# Interface mutations in an antibody Fv against SH3BGRL

The target is human SH3BGRL, a small adapter protein with a thioredoxin-like fold. The site considered here combines a charged helix with neighbouring loops that offer exposed backbone and hydrophobic side chains.

Target sequence: VIRVYIASSSGSTAIKKKQQDVLGFLEANKIGFEEKDIAANEENRKWMRENVPENSRPATGYPLPPQIFNESQYRGDYDAFFEARENNAVYAFLGLTAPPGSKEAEVQAKQQA

Starting Fv: VH: EVQLVESGAEVKKPGSSVKVSCKASGGTFNTYAISWVRQAPGQGPEWMGGIIPILGIAKYAPKFQGRVTITADDFAGTVYMELSSLRSEDTAMYYCARDEYWGSGMDVWGKGTTVTVSS VL: QSVLTQPPSVSAAPGQKVTISCSGSSSNIGNNYVSWYQQLPGTAPKLLIYDNNKRPSGIPDRFSGSKSGTSATLGITGLQTGDEANYYCGTWDSSLSAGVVFGGGTKLTVL

Binder residues carry H: (heavy chain) or L: (light chain), target residues have no prefix, and numbering is sequential along each chain. All structures and outcomes below are computed predictions, plausible but untested by experiment. Each mutant is built on and compared with the baseline, the best design so far. The first baseline is the starting Fv, which has no reliable placement on the target.

## 1. H:T28S, H:I54H and H:W102R

Together, H:T28S, H:I54H and H:W102R have a neutral predicted effect. Despite a change in every heavy-chain CDR, the mutant docks no more convincingly than the start, leaving no contacts to interpret. The baseline stays.

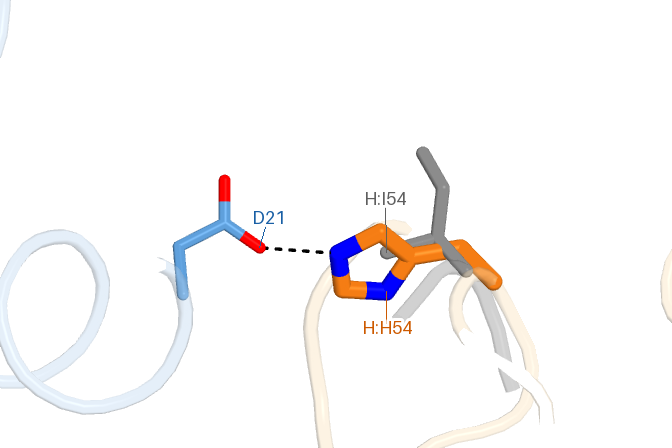
H:I54H near target D21, with the old binder laid onto the new pose (old side chain gray, new orange, target residues blue). Each close-up shows one of several predicted models, with close polar atoms joined by dashes; the discussion ignores those that don't recur across predictions.

## 2. H:N30S, H:T31S and L:N32D

The mutant carrying H:N30S, H:T31S and L:N32D is a better predicted binder and becomes the baseline. A defined pose emerges. In CDR-H1, H:S31 hydrogen-bonds to the Y62 backbone and rests against Y62 and L64, while H:S30 grazes T60. In CDR-L1, H:D32 forms a salt bridge with K46. Holding both loop and helix may settle the orientation, although the individual contributions cannot be separated.

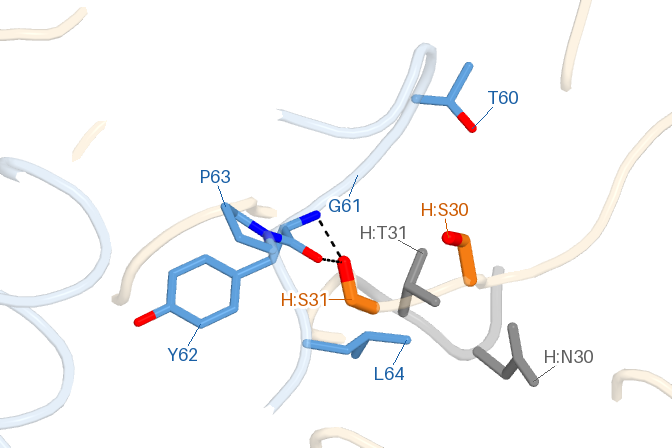
H:T31S and H:N30S beside target residues T60 to L64.

## 3. H:W102H

H:W102H slightly underperforms in silico and is dropped. The CDR-H3 tryptophan only brushes E42 and R45, whereas the smaller histidine packs against K46. Elsewhere, contacts form with G61, Y62 and I38, but H:Y101 leaves K46 and R49, and H:I52 leaves R45. These losses along the helix may narrowly outweigh the gains.

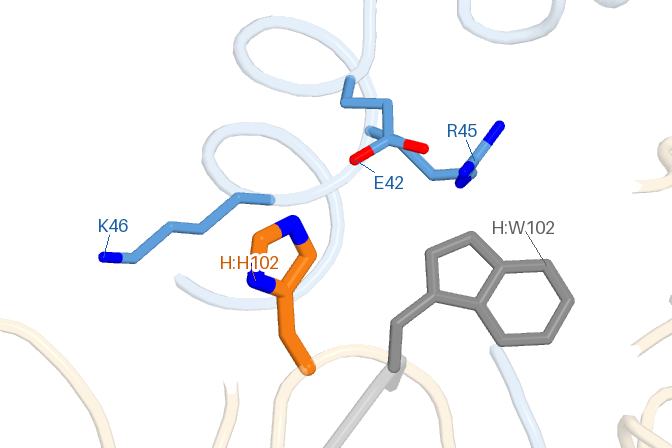
H:W102H with target E42, R45 and K46.

## 4. L:D32N and L:S94R

Combining L:D32N with L:S94R is predicted to weaken binding, so neither is kept. The pose becomes uncertain. Asparagine removes the charge that pairs with K46, and arginine adds positive charge at a CDR-L3 position previously without a stable contact. Either could be unfavorable near the helix's basic residues.

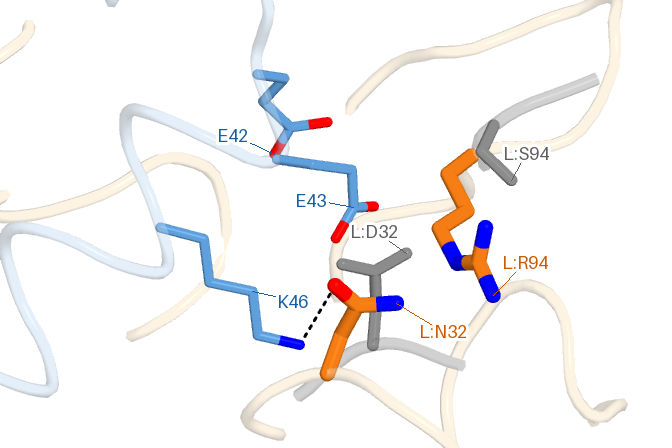
L:D32N and L:S94R with target E42, E43 and K46.

## 5. L:D32Q

The predicted effect of L:D32Q alone is negative, and aspartate stays. Glutamine is longer and neutral, so it cannot reproduce the K46 salt bridge, and the Fv no longer docks reliably. This suggests that the current baseline depends on that charge pair.

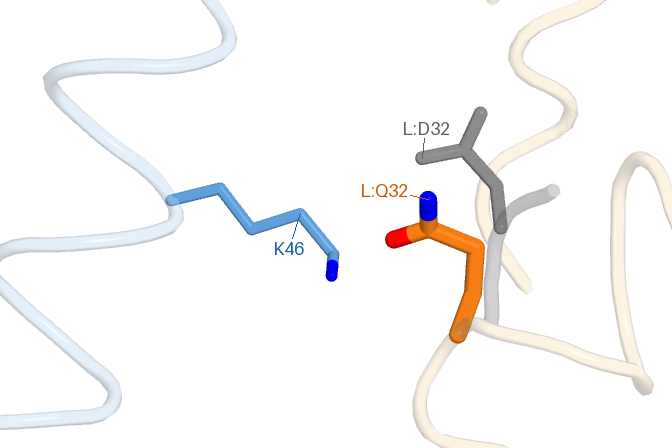
L:D32Q beside target K46.

## 6. H:W102Y and L:D32N

With H:W102Y and L:D32N, the Fv is a far poorer predicted binder, and the baseline stands. No clear pose survives. K46 again loses its acidic partner, while a smaller, more polar ring replaces the tryptophan near E42 and R45. The tyrosine may add to the damage, but it is not tested alone.

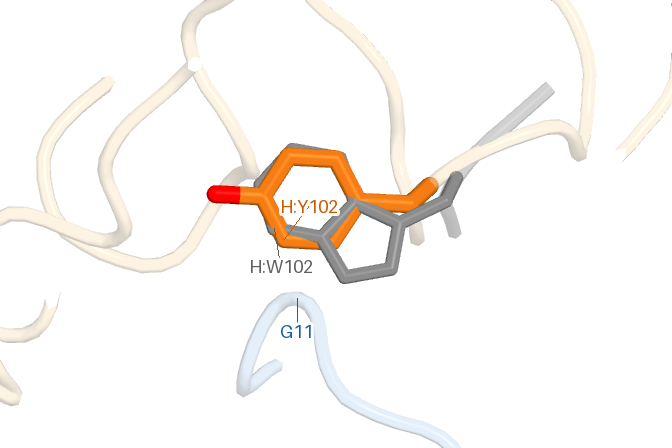
H:W102Y with target G11, the old binder superimposed on the new pose.

## 7. H:S31N and H:G103D

H:S31N and H:G103D are together predicted to strengthen binding, and both are carried forward. H:N31 retains the serine's contacts with Y62 and L64, adds packing on G61, and hydrogen-bonds to the T60 backbone. Its own backbone also bonds to that of Y62. An amide, able to donate and accept hydrogen bonds, suits this exposed loop.

In CDR-H3, H:D103 lies against R49 and forms a salt bridge where glycine made no lasting contact. H:E100 gives up its own bridge to R49 and bonds to the G61 backbone. Either mutation, or both, could account for the gain.

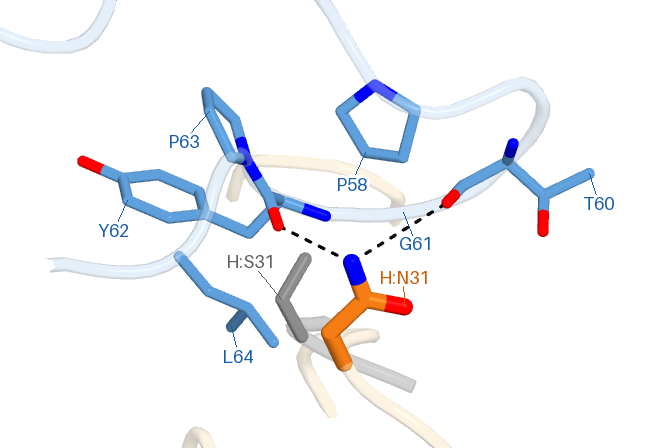
H:S31N with target P58 and T60 to L64.

## 8. H:N31Y, H:D103G and L:D32N

The combination of H:N31Y, H:D103G and L:D32N underperforms severely in silico and is discarded. It removes the acids paired with R49 and K46 and puts a bulky ring in place of the amide that fits the T60–Y62 backbone. Disturbing these anchors at once probably explains why no dependable pose remains.

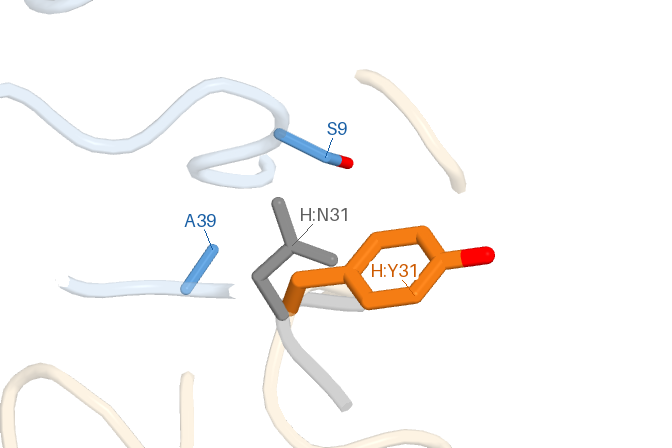
H:N31Y with target S9 and A39, the old binder overlaid on the new pose.

## 9. H:G50W, H:K59N and L:V100W

For H:G50W, H:K59N and L:V100W, the predicted effect is negative, leaving the baseline unchanged. In CDR-H2, H:W50 only just reaches R45, and H:N59 loses the lysine's faint contact with E42. L:W100, like the valine before it, does not engage the target.

H:Y32 gains a hydrogen bond to T60 and H:W102 meets Y62, but H:N31 loses its G61 packing and a bond to the Y62 backbone. The added bulk may shift CDR-H1 while offering little contact of its own.

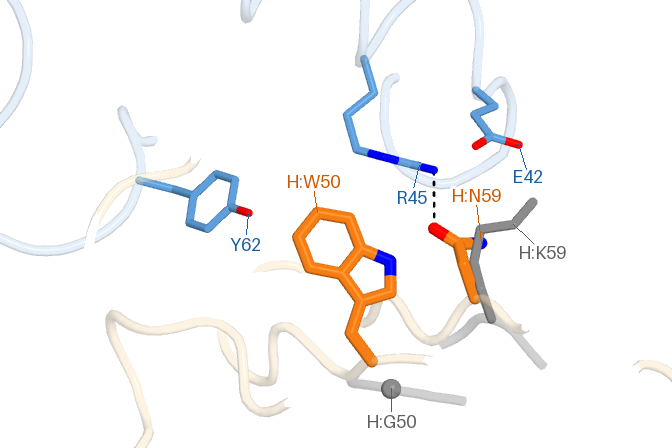
H:K59N and H:G50W with target E42, R45 and Y62.

## 10. H:Y32K, H:S104L and L:Y33D

Introducing H:Y32K, H:S104L and L:Y33D is predicted to weaken binding greatly, and none is retained. In the baseline, H:Y32 covers T60 and G61, L:Y33 lies against R49, and H:S104 skims R49. The mutant cannot be placed with confidence. Exchanging flat aromatic surfaces for charged groups is a likely cause, though the larger leucine may contribute.

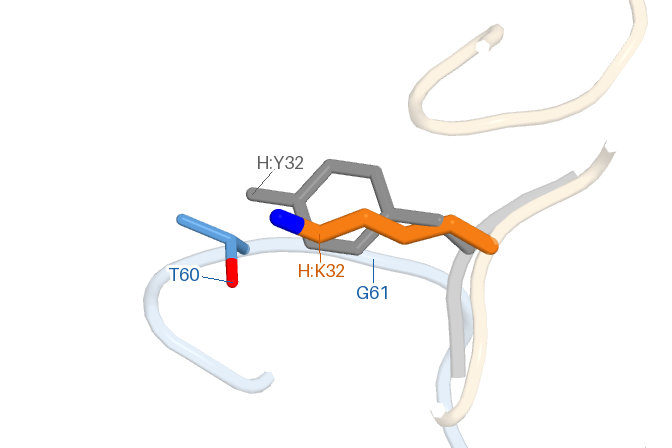
H:Y32K beside target T60 and G61.

## 11. H:G50W, H:I52F, H:K59D and L:D32N

The mutant with H:G50W, H:I52F, H:K59D and L:D32N outperforms the baseline in silico and replaces it. H:F52 packs against Y62, which isoleucine scarcely reached. H:W50 grazes R45, and H:D59 has no persistent partner. Nearby, H:L55 moves from S10 and P65 to I38 and R45, and H:I57 trades I38 for R45.

L:N32 keeps only light contact with E42 and K46, so the salt bridge is dispensable in this setting. Improved CDR-H2 packing, including the aromatic pairing with Y62, may compensate, but no mutant isolates it.

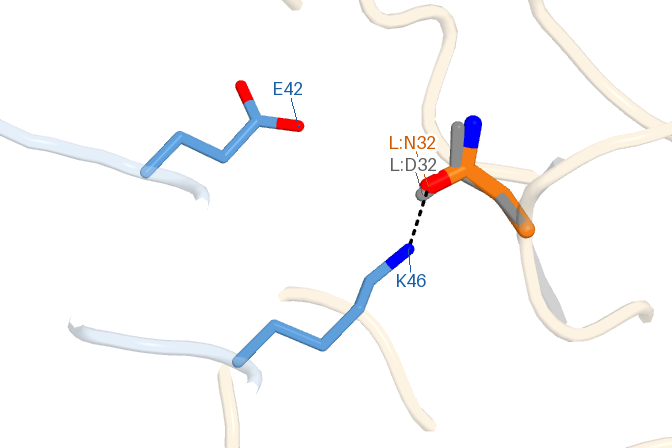
L:D32N with target E42 and K46, the old binder laid onto the new pose.

## 12. H:G27F

H:G27F gives a much poorer predicted binder and is rejected. The pose is lost even though this CDR-H1 glycine has no steady target contact, so contacts do not explain the result. The loop may need glycine's flexibility or small size.

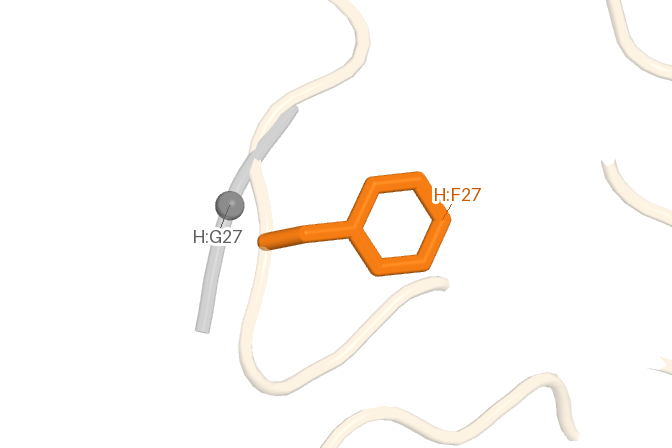
H:G27F, with no target residue close enough to draw.

## 13. H:S35H, H:D59K and H:E100D

Together, H:S35H, H:D59K and H:E100D underperform in silico, and the baseline holds. Neither H:S35 nor H:H35 engages the target, while H:K59 gains a salt bridge with E42. The shorter H:D100 preserves the hydrogen bond to G61 but not the packing. H:N31 also stops packing on G61, and H:L55 exchanges R45 and Y62 for A7 and P65. The new charge pair apparently fails to offset the looser fit around G61 and Y62.

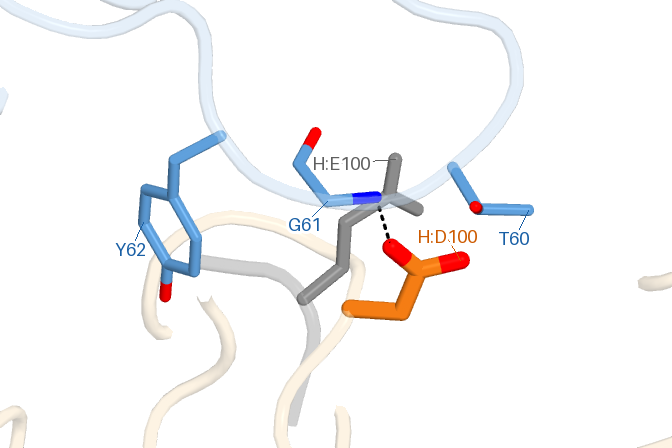
H:E100D with target T60, G61 and Y62.

## 14. H:Y32M

The predicted effect of H:Y32M is strongly negative, so tyrosine stays. H:Y32 hydrogen-bonds to T60 and lies across T60 and G61. Methionine has neither ring nor hydroxyl, and the docking becomes unreliable. A flexible chain seems a poor substitute here, consistent with the lysine in mutant 10.

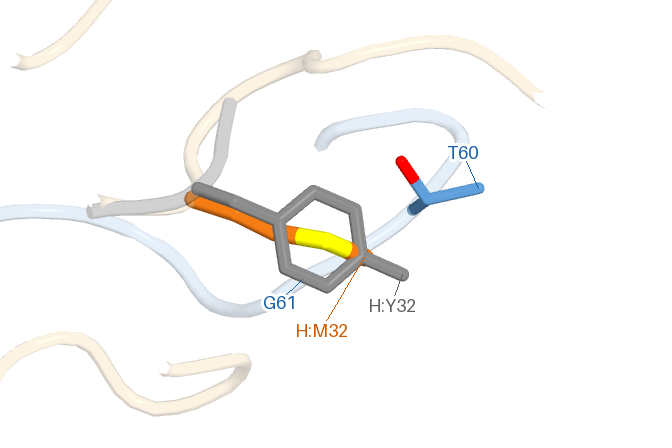
H:Y32M with target T60 and G61, the old binder superimposed on the new pose.

## What the predictions favor

The best design is mutant 11, a far better predicted binder than the start, with an interface modelled at moderate confidence. Its net mutations are H:N30S, H:T31N, H:G50W, H:I52F, H:K59D and H:G103D.

Final Fv: VH: EVQLVESGAEVKKPGSSVKVSCKASGGTFSNYAISWVRQAPGQGPEWMGWIFPILGIADYAPKFQGRVTITADDFAGTVYMELSSLRSEDTAMYYCARDEYWDSGMDVWGKGTTVTVSS VL: QSVLTQPPSVSAAPGQKVTISCSGSSSNIGNNYVSWYQQLPGTAPKLLIYDNNKRPSGIPDRFSGSKSGTSATLGITGLQTGDEANYYCGTWDSSLSAGVVFGGGTKLTVL

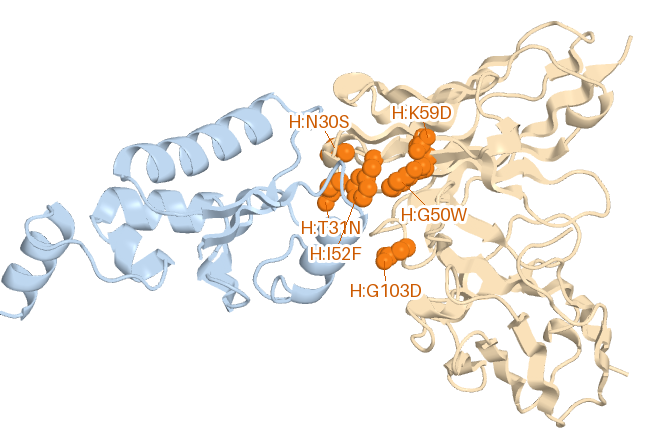
The final complex, with the target pale blue, the binder pale orange and side chains that differ from the start as orange spheres.

At the target's T60–L64 loop, the predictions favor backbone hydrogen bonds supported by close packing: an amide at H:N31, aromatic rings at H:Y32 and H:F52, and the longer acid at H:E100. Aliphatic H:I54, H:L55 and H:I57 cover the adjoining I15, L64, I38 and A39.

On the helix, they favor surrounding R49 with acids (H:D103, L:D51) and aromatics (H:Y101, H:W102, L:Y33), while L:W92 and L:S94 hydrogen-bond to E42. An acid facing K46 appears useful before CDR-H2 is remodelled, but the final design does without it.

The predictions argue against bulk at H:G27, flexible replacements for H:Y32, and gaining a salt bridge at the cost of packing around G61 and Y62.